# Mutating a minibinder against FlbT

The binder covers a broad, mostly helical surface of the probable flagellum biosynthesis repressor protein FlbT, with strands at one edge and loops at the other. It is a 73-residue minibinder with four helices.

Target sequence: MKSTLRISLKSGEKIFINGAVLRVDRKVALEFLNDVTFLLENHVLQPDQATTPLRQLYFIAQMILINPEGREQSTNMFRKSVSMLLNCFQHDEILAELKRIDGLVASGKAFEALKAIRGLYTIEEKILSNQEMTPATIEQIRKEIAPWR

Starting binder: SPIFKFDPEEYLEAWREALEEEREERPDLMSNLFEADPKEVDEALEKVWDRILEKFFPEAAEAERRLREAAER

Modelled complex:
Amino acid sequence: MKSTLRISLKSGEKIFINGAVLRVDRKVALEFLNDVTFLLENHVLQPDQATTPLRQLYFIAQMILINPEGREQSTNMFRKSVSMLLNCFQHDEILAELKRIDGLVASGKAFEALKAIRGLYTIEEKILSNQEMTPATIEQIRKEIAPWR
Amino acid sequence: SPIFKFDPEEYLEAWREALEEEREERPDLMSNLFEADPKEVDEALEKVWDRILEKFFPEAAEAERRLREAAER
């Protein structure tokens, strides 16, 4: 028996599914019987929320999932943005994670890339405050950020 | 040595400025992604990003223009 993905949506909740924008009028459960591109409302970054370089990267990356028809152009924009950010950061562990994230997008794993970018938010906050961070501190911060739900 | 090669506040302000310029033409488009056509959002985002590249990465913006022109027929 095949394993399938199930998600639940609350009344009034929105979702991007395969380039369509949907809103449900009551609590529903969806079972995806095959692979589909989607992004839940609580994982969408709105334009005014892109207040850091990595949140701007997240914004660009999410368009791969929000607009699958434009995936090629969105992926190109994302890879250029990563290339620019690799020239902006000088912290080796952040640079290594950005390269890993770029690899995730290049291999068609945009959802995993979004999770990885979000995992860097707390580390980025420390960097932007001009706080020098040790590898152990960075790892602890990553453990403390909220996972996907 | 510094963690960033740029002033983060100037970079973020450029993002805000580019968003505001797009919103002057299409106030509905870069406000709430659930209330806009994803294809149009993607097109607007490309314009926003082009402005950021030109301001902060002018050599990269020039290289991108050359690549884009070479790819068009």
């Amino acid at each position: 028996m095949k394993s399938t993905l199930r998600i639940s949506l609350k009344s009034g909740e929105k979702i991007f599914i395969n380039g369509a924008v949907l809103r449900v009028d009551r609590k529903v459960a969806l079972e995806f019987l095959n692979d589909v591109t989607f992004l839940l409302e609580n994982h969408v970054l709105q334009p005014d929320q892109a207040t850091t370089p990595l949140r701007q990267l997240y914004f660009i990356a999410q368009m791969i999932l929000i607009n699958p028809e434009g995936r090629e152009q969105s992926t190109n924009m994302f890879r250029k943005s990563v290339s620019m950010l690799l020239n902006c950061f000088q912290h080796d562990e952040i640079l290594a994670e950005l390269k890993r994230i770029d690899g995730l997008v290049a291999s068609g794993k945009a959802f995993e890339a979004l999770k990885a970018i979000r995992g860097l938010y707390t580390i980025e906050e420390k960097i932007l405050s001009n706080q020098e961070m040790t590898p152990a501190t960075i790892e602890q911060i990553r453990k403390e950020i909220a996972p996907w739900r | 040595s510094p963690i960033f090669k740029f002033d983060p506040e100037e970079y973020l302000e450029a993002w805000r400025e580019a968003l505001e310029e797009e919103r002057e033409e299409r106030p509905d488009l870069m406000s709430n992604l659930f209330e806009a056509d994803p294809k149009e959002v993607d097109e607007a985002l490309e314009k926003v990003w082009d402005r950021i590249l030109e301001k902060f990465f002018p050599e990269a913006a020039e290289a991108e223009r050359r690549l884009r022109e070479a790819a068009e027929r």

Every structure and outcome here comes from computer prediction, not from measurement. Each mutant is made from and compared with the incumbent, the best design so far. Mutated residues belong to the binder, and the partners they touch belong to the target.

1. Phe4, in the binder's opening loop, rests against target Phe89, Ile127 and Leu128. What does Phe4 to Trp do? Result: Predicted binding is about the same, and the starting design stays. Trp4 trades those partners for target Cys88, so the site seems to tolerate a larger ring in a different arrangement.

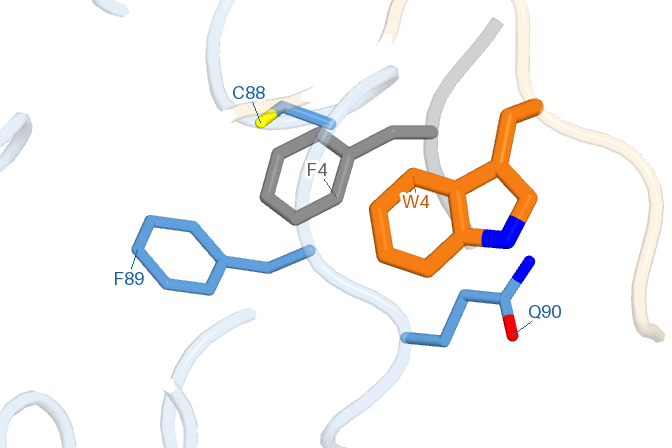
Phe4 to Trp near target Cys88, Phe89 and Gln90, with the old binder laid onto the new pose, the old side chain gray, the new one orange and target residues blue. Dashes in these pictures mark polar contacts in a single prediction; the text follows the consensus of the predictions, so the two can differ.

2. How does Glu46 to Arg fare, where the binder's third helix touches target Met77? Result: The mutant is level by the score and is not kept. Arg46 retains Met77 and adds target Gln73, and the sign of the charge here appears to matter little.

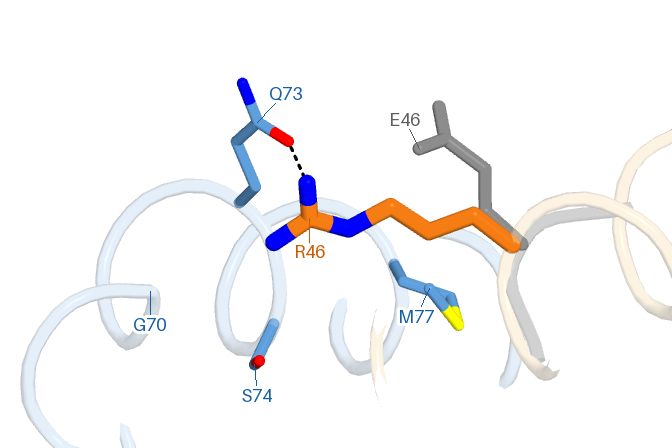
Glu46 to Arg beside target Gln73, Ser74 and Met77.

3. Loop residue Phe34 sits among target Lys14, Ile15, Phe16, Val21, Glu41 and Val44, while Pro38 in the third helix meets Ile66 and Asn67. What follows from Phe34 to Ile with Pro38 to Leu? Result: Predicted binding is far weaker, and the incumbent stays. The binder cannot be placed reliably on the target. Losing the aromatic ring, the rigid proline or both may be responsible.

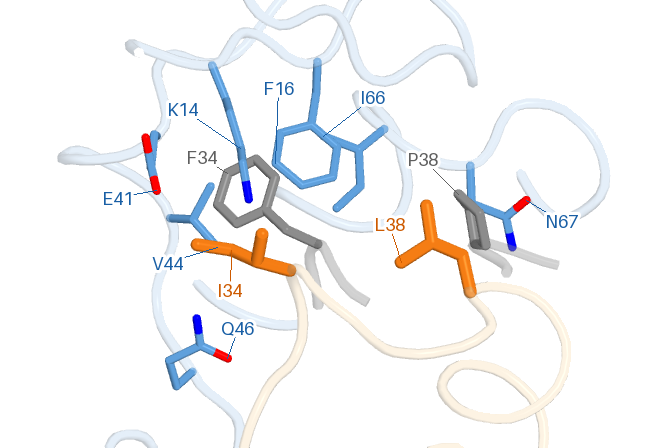
Phe34 to Ile and Pro38 to Leu, with target Lys14, Phe16, Val44, Ile66 and Asn67.

4. Trp49, in the third helix, lies against target Ile60, Met77 and Ser81. What is the effect of Trp49 to Gln? Result: This mutant is predicted to bind better and becomes the incumbent. Gln49 hydrogen-bonds to the backbone of target Met77 and lies along Met77, Lys80 and Met84. A slimmer side chain with a polar tip may fit this target helix more easily than a bulky ring.

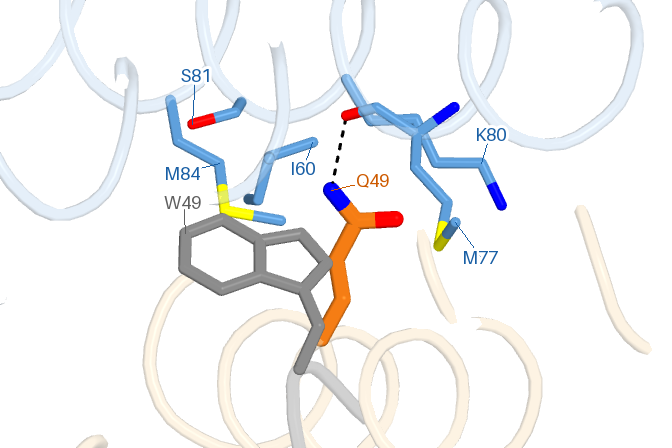
Trp49 to Gln among target Ile60, Met77, Lys80, Ser81 and Met84.

5. Loop residue Leu33 touches target Val44 and Phe59, and its backbone hydrogen-bonds to Gln46. What happens with Leu33 to Trp? Result: The mutant is far inferior by the score and is dropped. Trp33 also reaches target Pro47, Gln62, Met63 and Ile66, but the bond to Gln46 is gone. The large ring may displace the loop, at a cost that extra contacts do not repay.

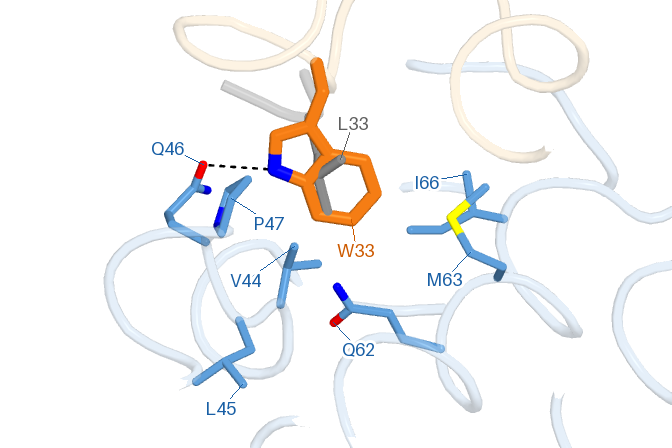
Leu33 to Trp with target Val44, Gln46, Pro47, Gln62, Met63 and Ile66.

6. What does Phe34 to Thr do on its own, in the target patch around Ile15, Phe16 and Val21? Result: Predicted binding is much weaker, so Phe34 stays. Thr34 hydrogen-bonds to target Lys14 and touches Phe16, but loses Ile15, Val21, Glu41 and Val44. It is probably too small and polar to cover this largely hydrophobic patch.

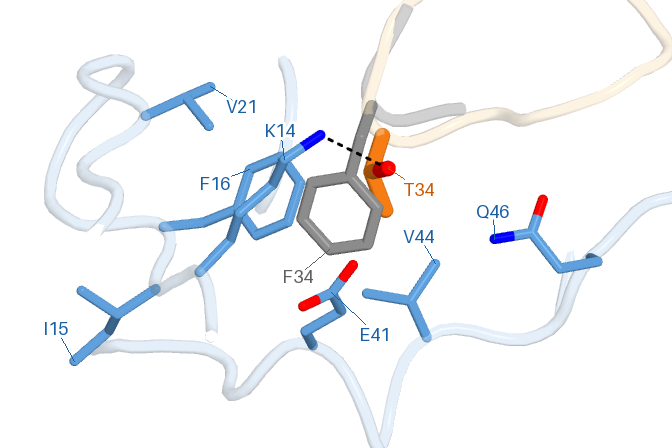
Phe34 to Thr facing target Lys14, Ile15, Phe16 and Val21.

7. Leu45, in the third helix, contacts target Phe59 and Met77. How does Leu45 to Arg fare together with Phe34 to Leu at the patch around target Phe16? Result: The pair is predicted to bind far worse and is discarded. No dependable bound arrangement emerges. Leucine may underfill the patch, or arginine may bring charge into hydrophobic surroundings, but the two effects cannot be separated.

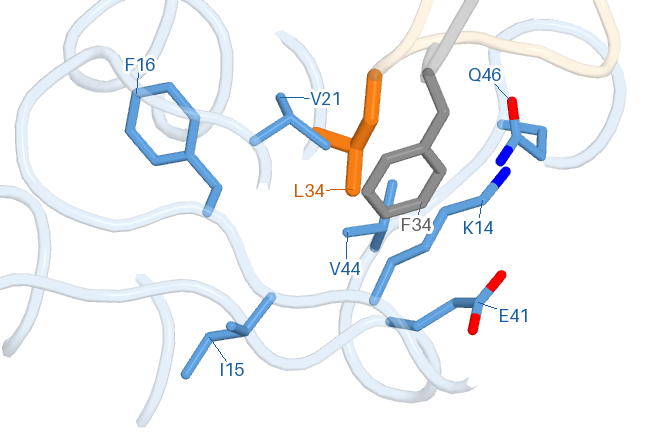
Phe34 to Leu with target Lys14, Phe16, Val21 and Val44.

8. Phe34 spans the target surface from Lys14 to Val44. What comes of Phe34 to Gln? Result: By the score it is far inferior, and the incumbent holds. Gln34 touches target Lys14 and Phe16 and hydrogen-bonds to Gln46, which loses its bond to binder Asn32. As with threonine, a polar contact seems a poor exchange for the ring's broad packing.

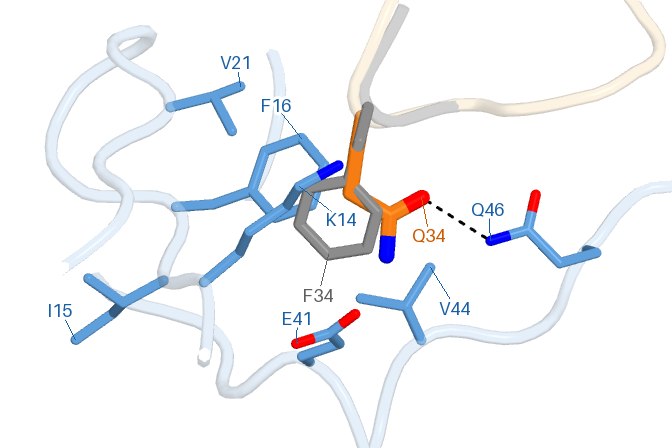
Phe34 to Gln near target Lys14, Phe16 and Gln46.

9. Ile3, in the opening loop, touches target Ile127 and pairs backbone to backbone with Gln90. How does Ile3 to Tyr compare? Result: Predicted binding is stronger, and Tyr3 joins Gln49 in the incumbent. Tyr3 keeps both contacts and adds target His91, while binder Ser1 gains a hydrogen bond to the Ile127 backbone. The ring may steady this end of the binder by bridging His91 and Ile127.

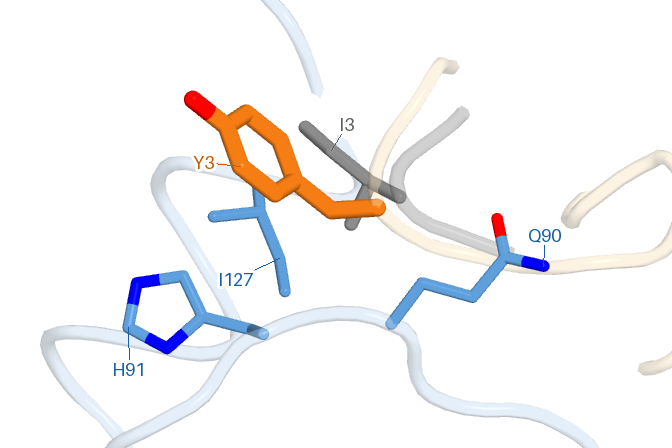
Ile3 to Tyr beside target Gln90, His91 and Ile127.

10. Trp15 in the first helix meets target Gln56 and Ile60, and Met30 in the second meets Pro47 and Phe59. What do Trp15 to Ile and Met30 to Phe do together? Result: The mutant is superior by the score, and both mutations carry forward. Ile15 lies against target Thr51, Thr52, Pro53 and Gln56, and Phe30 against Pro47 and Asp48. The pair may follow this stretch of the target more closely, though neither can be credited alone.

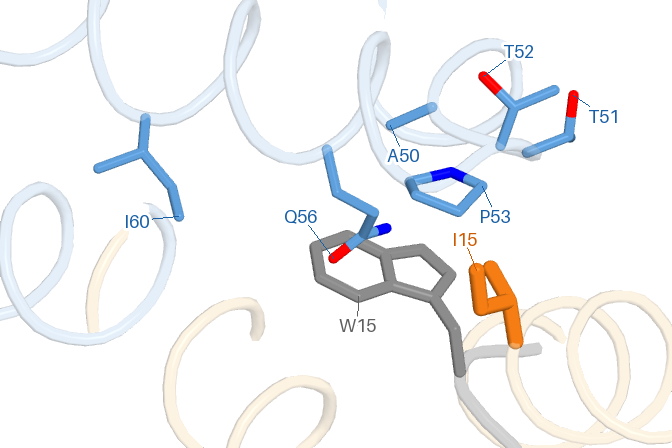
Trp15 to Ile with target Thr51, Thr52, Pro53, Gln56 and Ile60.

11. Tyr3 contacts target Gln90, His91 and Ile127. What happens when Tyr3 to Phe removes its hydroxyl? Result: Predicted binding hardly moves, and Tyr3 stays. Phe3 makes the same contacts, which suggests that the ring is the useful part.

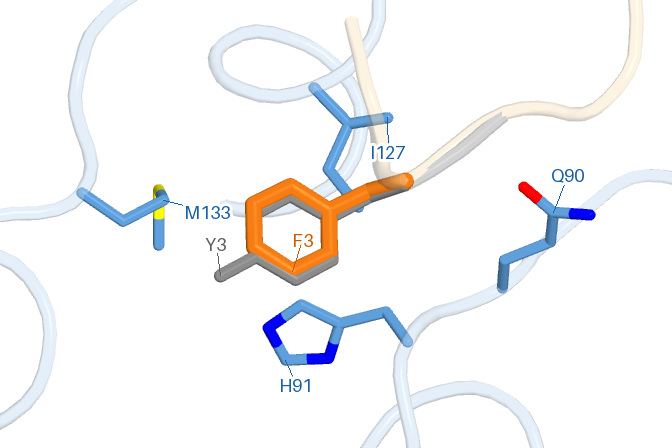
Tyr3 to Phe near target Gln90, His91 and Ile127.

12. Asp42, in the third helix, touches target Met63 and hydrogen-bonds to Ser74. What does Asp42 to Met bring? Result: The two designs are comparable by the score, so Asp42 remains. Met42 lies against target Met63, Ser74 and Met77, and its nonpolar contact may offset the lost hydrogen bond.

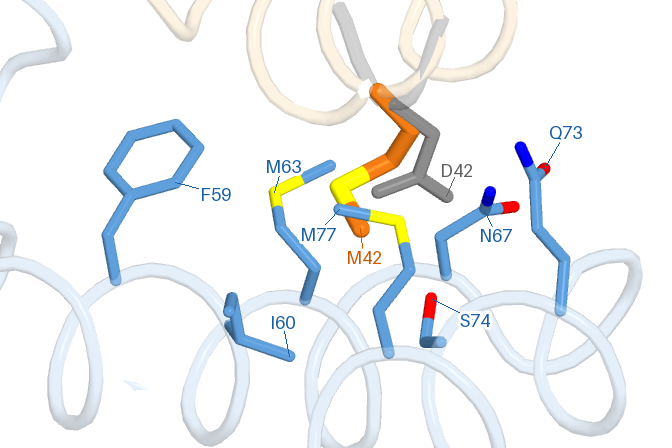
Asp42 to Met among target Met63, Ser74 and Met77.

13. How does Ile52 to Leu fare, where the third helix meets target Met84? Result: It is predicted to bind about as well and is not adopted. Leu52 only grazes target Gln56 and Met84, so close packing here seems to contribute little.

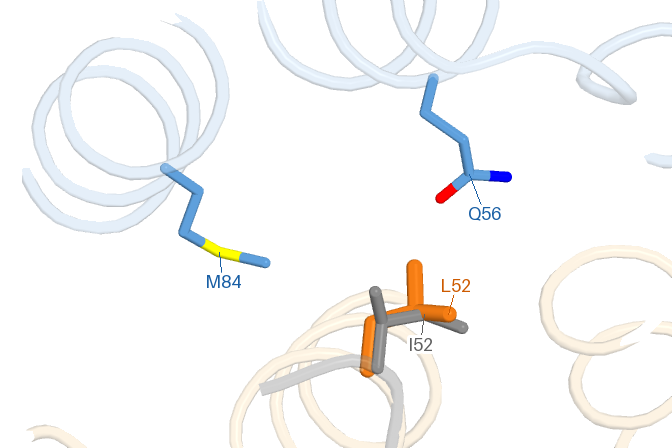
Ile52 to Leu with target Gln56 and Met84.

14. What if Asp42 to Phe puts a ring in place of the acid that contacts target Met63 and Ser74? Result: Predicted binding is essentially unchanged, and the incumbent stays. Phe42 touches target Gln73, Ser74 and Met77, while binder Glu46 and Gln49 lose their hydrogen bonds to the target. The gains and losses may cancel.

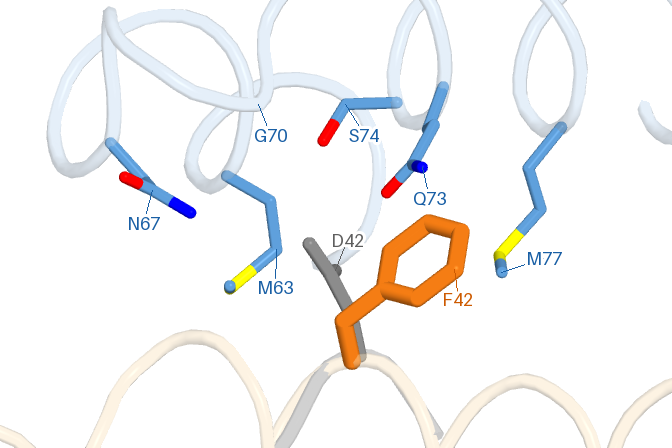
Asp42 to Phe beside target Met63, Gln73, Ser74 and Met77.

15. Val48, in the third helix, just brushes target Gln56. What is the effect of Val48 to Ile? Result: The mutant roughly ties by the score and is set aside. Ile48 also makes only glancing contact with Gln56, so the added carbon apparently finds little to fill.

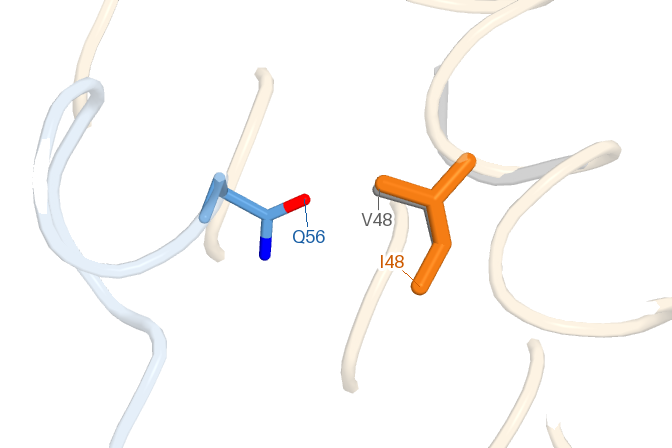
Val48 to Ile near target Gln56.

16. Phe4 now sits among target Pro53, Cys88, Phe89 and Leu128, and Leu45 against Phe59, Ile60 and Met77. What follows from Phe4 to Tyr with Leu45 to Lys? Result: Predicted binding is far weaker, and neither is kept. Tyr4 retains most of the old partners. Lys45 leaves target Ile60 and Met77 and hydrogen-bonds to the Pro47 backbone. Charge at a hydrophobic site is a plausible cause, consistent with the Arg45 mutant, but the tyrosine may also contribute.

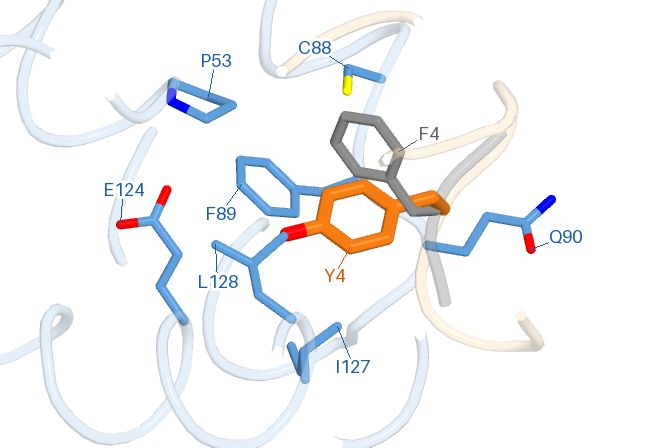
Phe4 to Tyr with target Pro53, Cys88, Phe89, Ile127 and Leu128.

17. Phe57, in the loop after the third helix, touches target Met84, Asn87 and Cys88. How does Phe57 to Tyr compare? Result: It is predicted to bind similarly, and Phe57 stays. Tyr57 gains a hydrogen bond to the target Met84 backbone but loses Cys88, apparently an even trade.

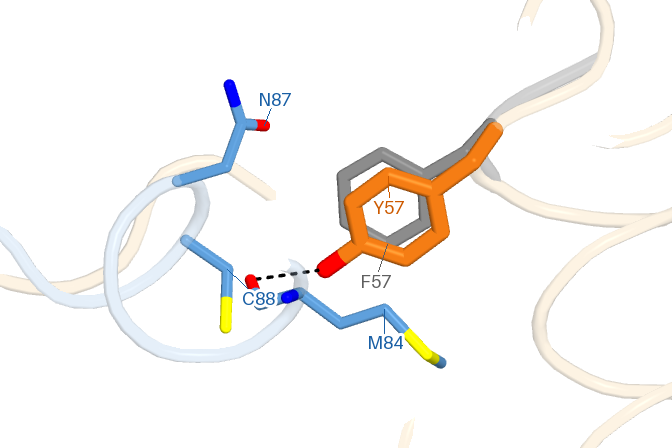
Phe57 to Tyr beside target Met84, Asn87 and Cys88.

The best design overall is mutant 10, which carries Ile3 to Tyr, Trp15 to Ile, Met30 to Phe and Trp49 to Gln. It is predicted to bind far better than the starting binder.

Final binder: SPYFKFDPEEYLEAIREALEEEREERPDLFSNLFEADPKEVDEALEKVQDRILEKFFPEAAEAERRLREAAER

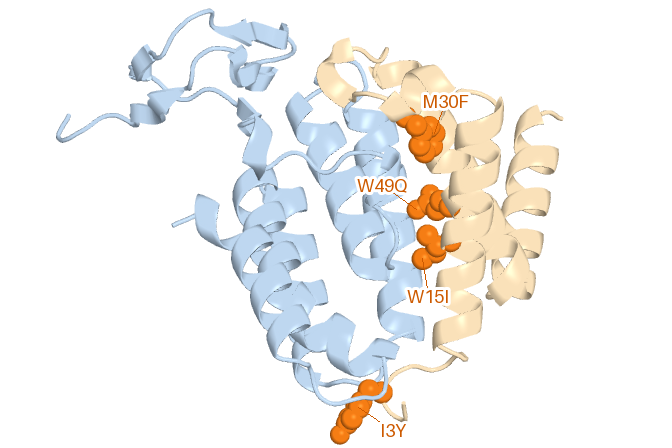
The final complex, with the target pale blue, the binder pale orange and side chains that differ from the start as orange spheres.

Above all, the predictions favor phenylalanine at binder position 34, covering the target patch around Phe16. Beside it they favor leucine at 33, with its backbone bonded to target Gln46. They also favor an aromatic ring at 3 against target His91 and Ile127, glutamine over tryptophan at 49, and isoleucine at 15 paired with phenylalanine at 30. Hydrophobic leucine at 45 appears to suit target Phe59, Ile60 and Met77, though that evidence comes only from double mutants.

The single mutations tried at binder positions 4, 42, 46, 48, 52 and 57 make little predicted difference. The predictions argue against a smaller or polar side chain at 34, tryptophan at 33 and, less certainly, a positive charge at 45.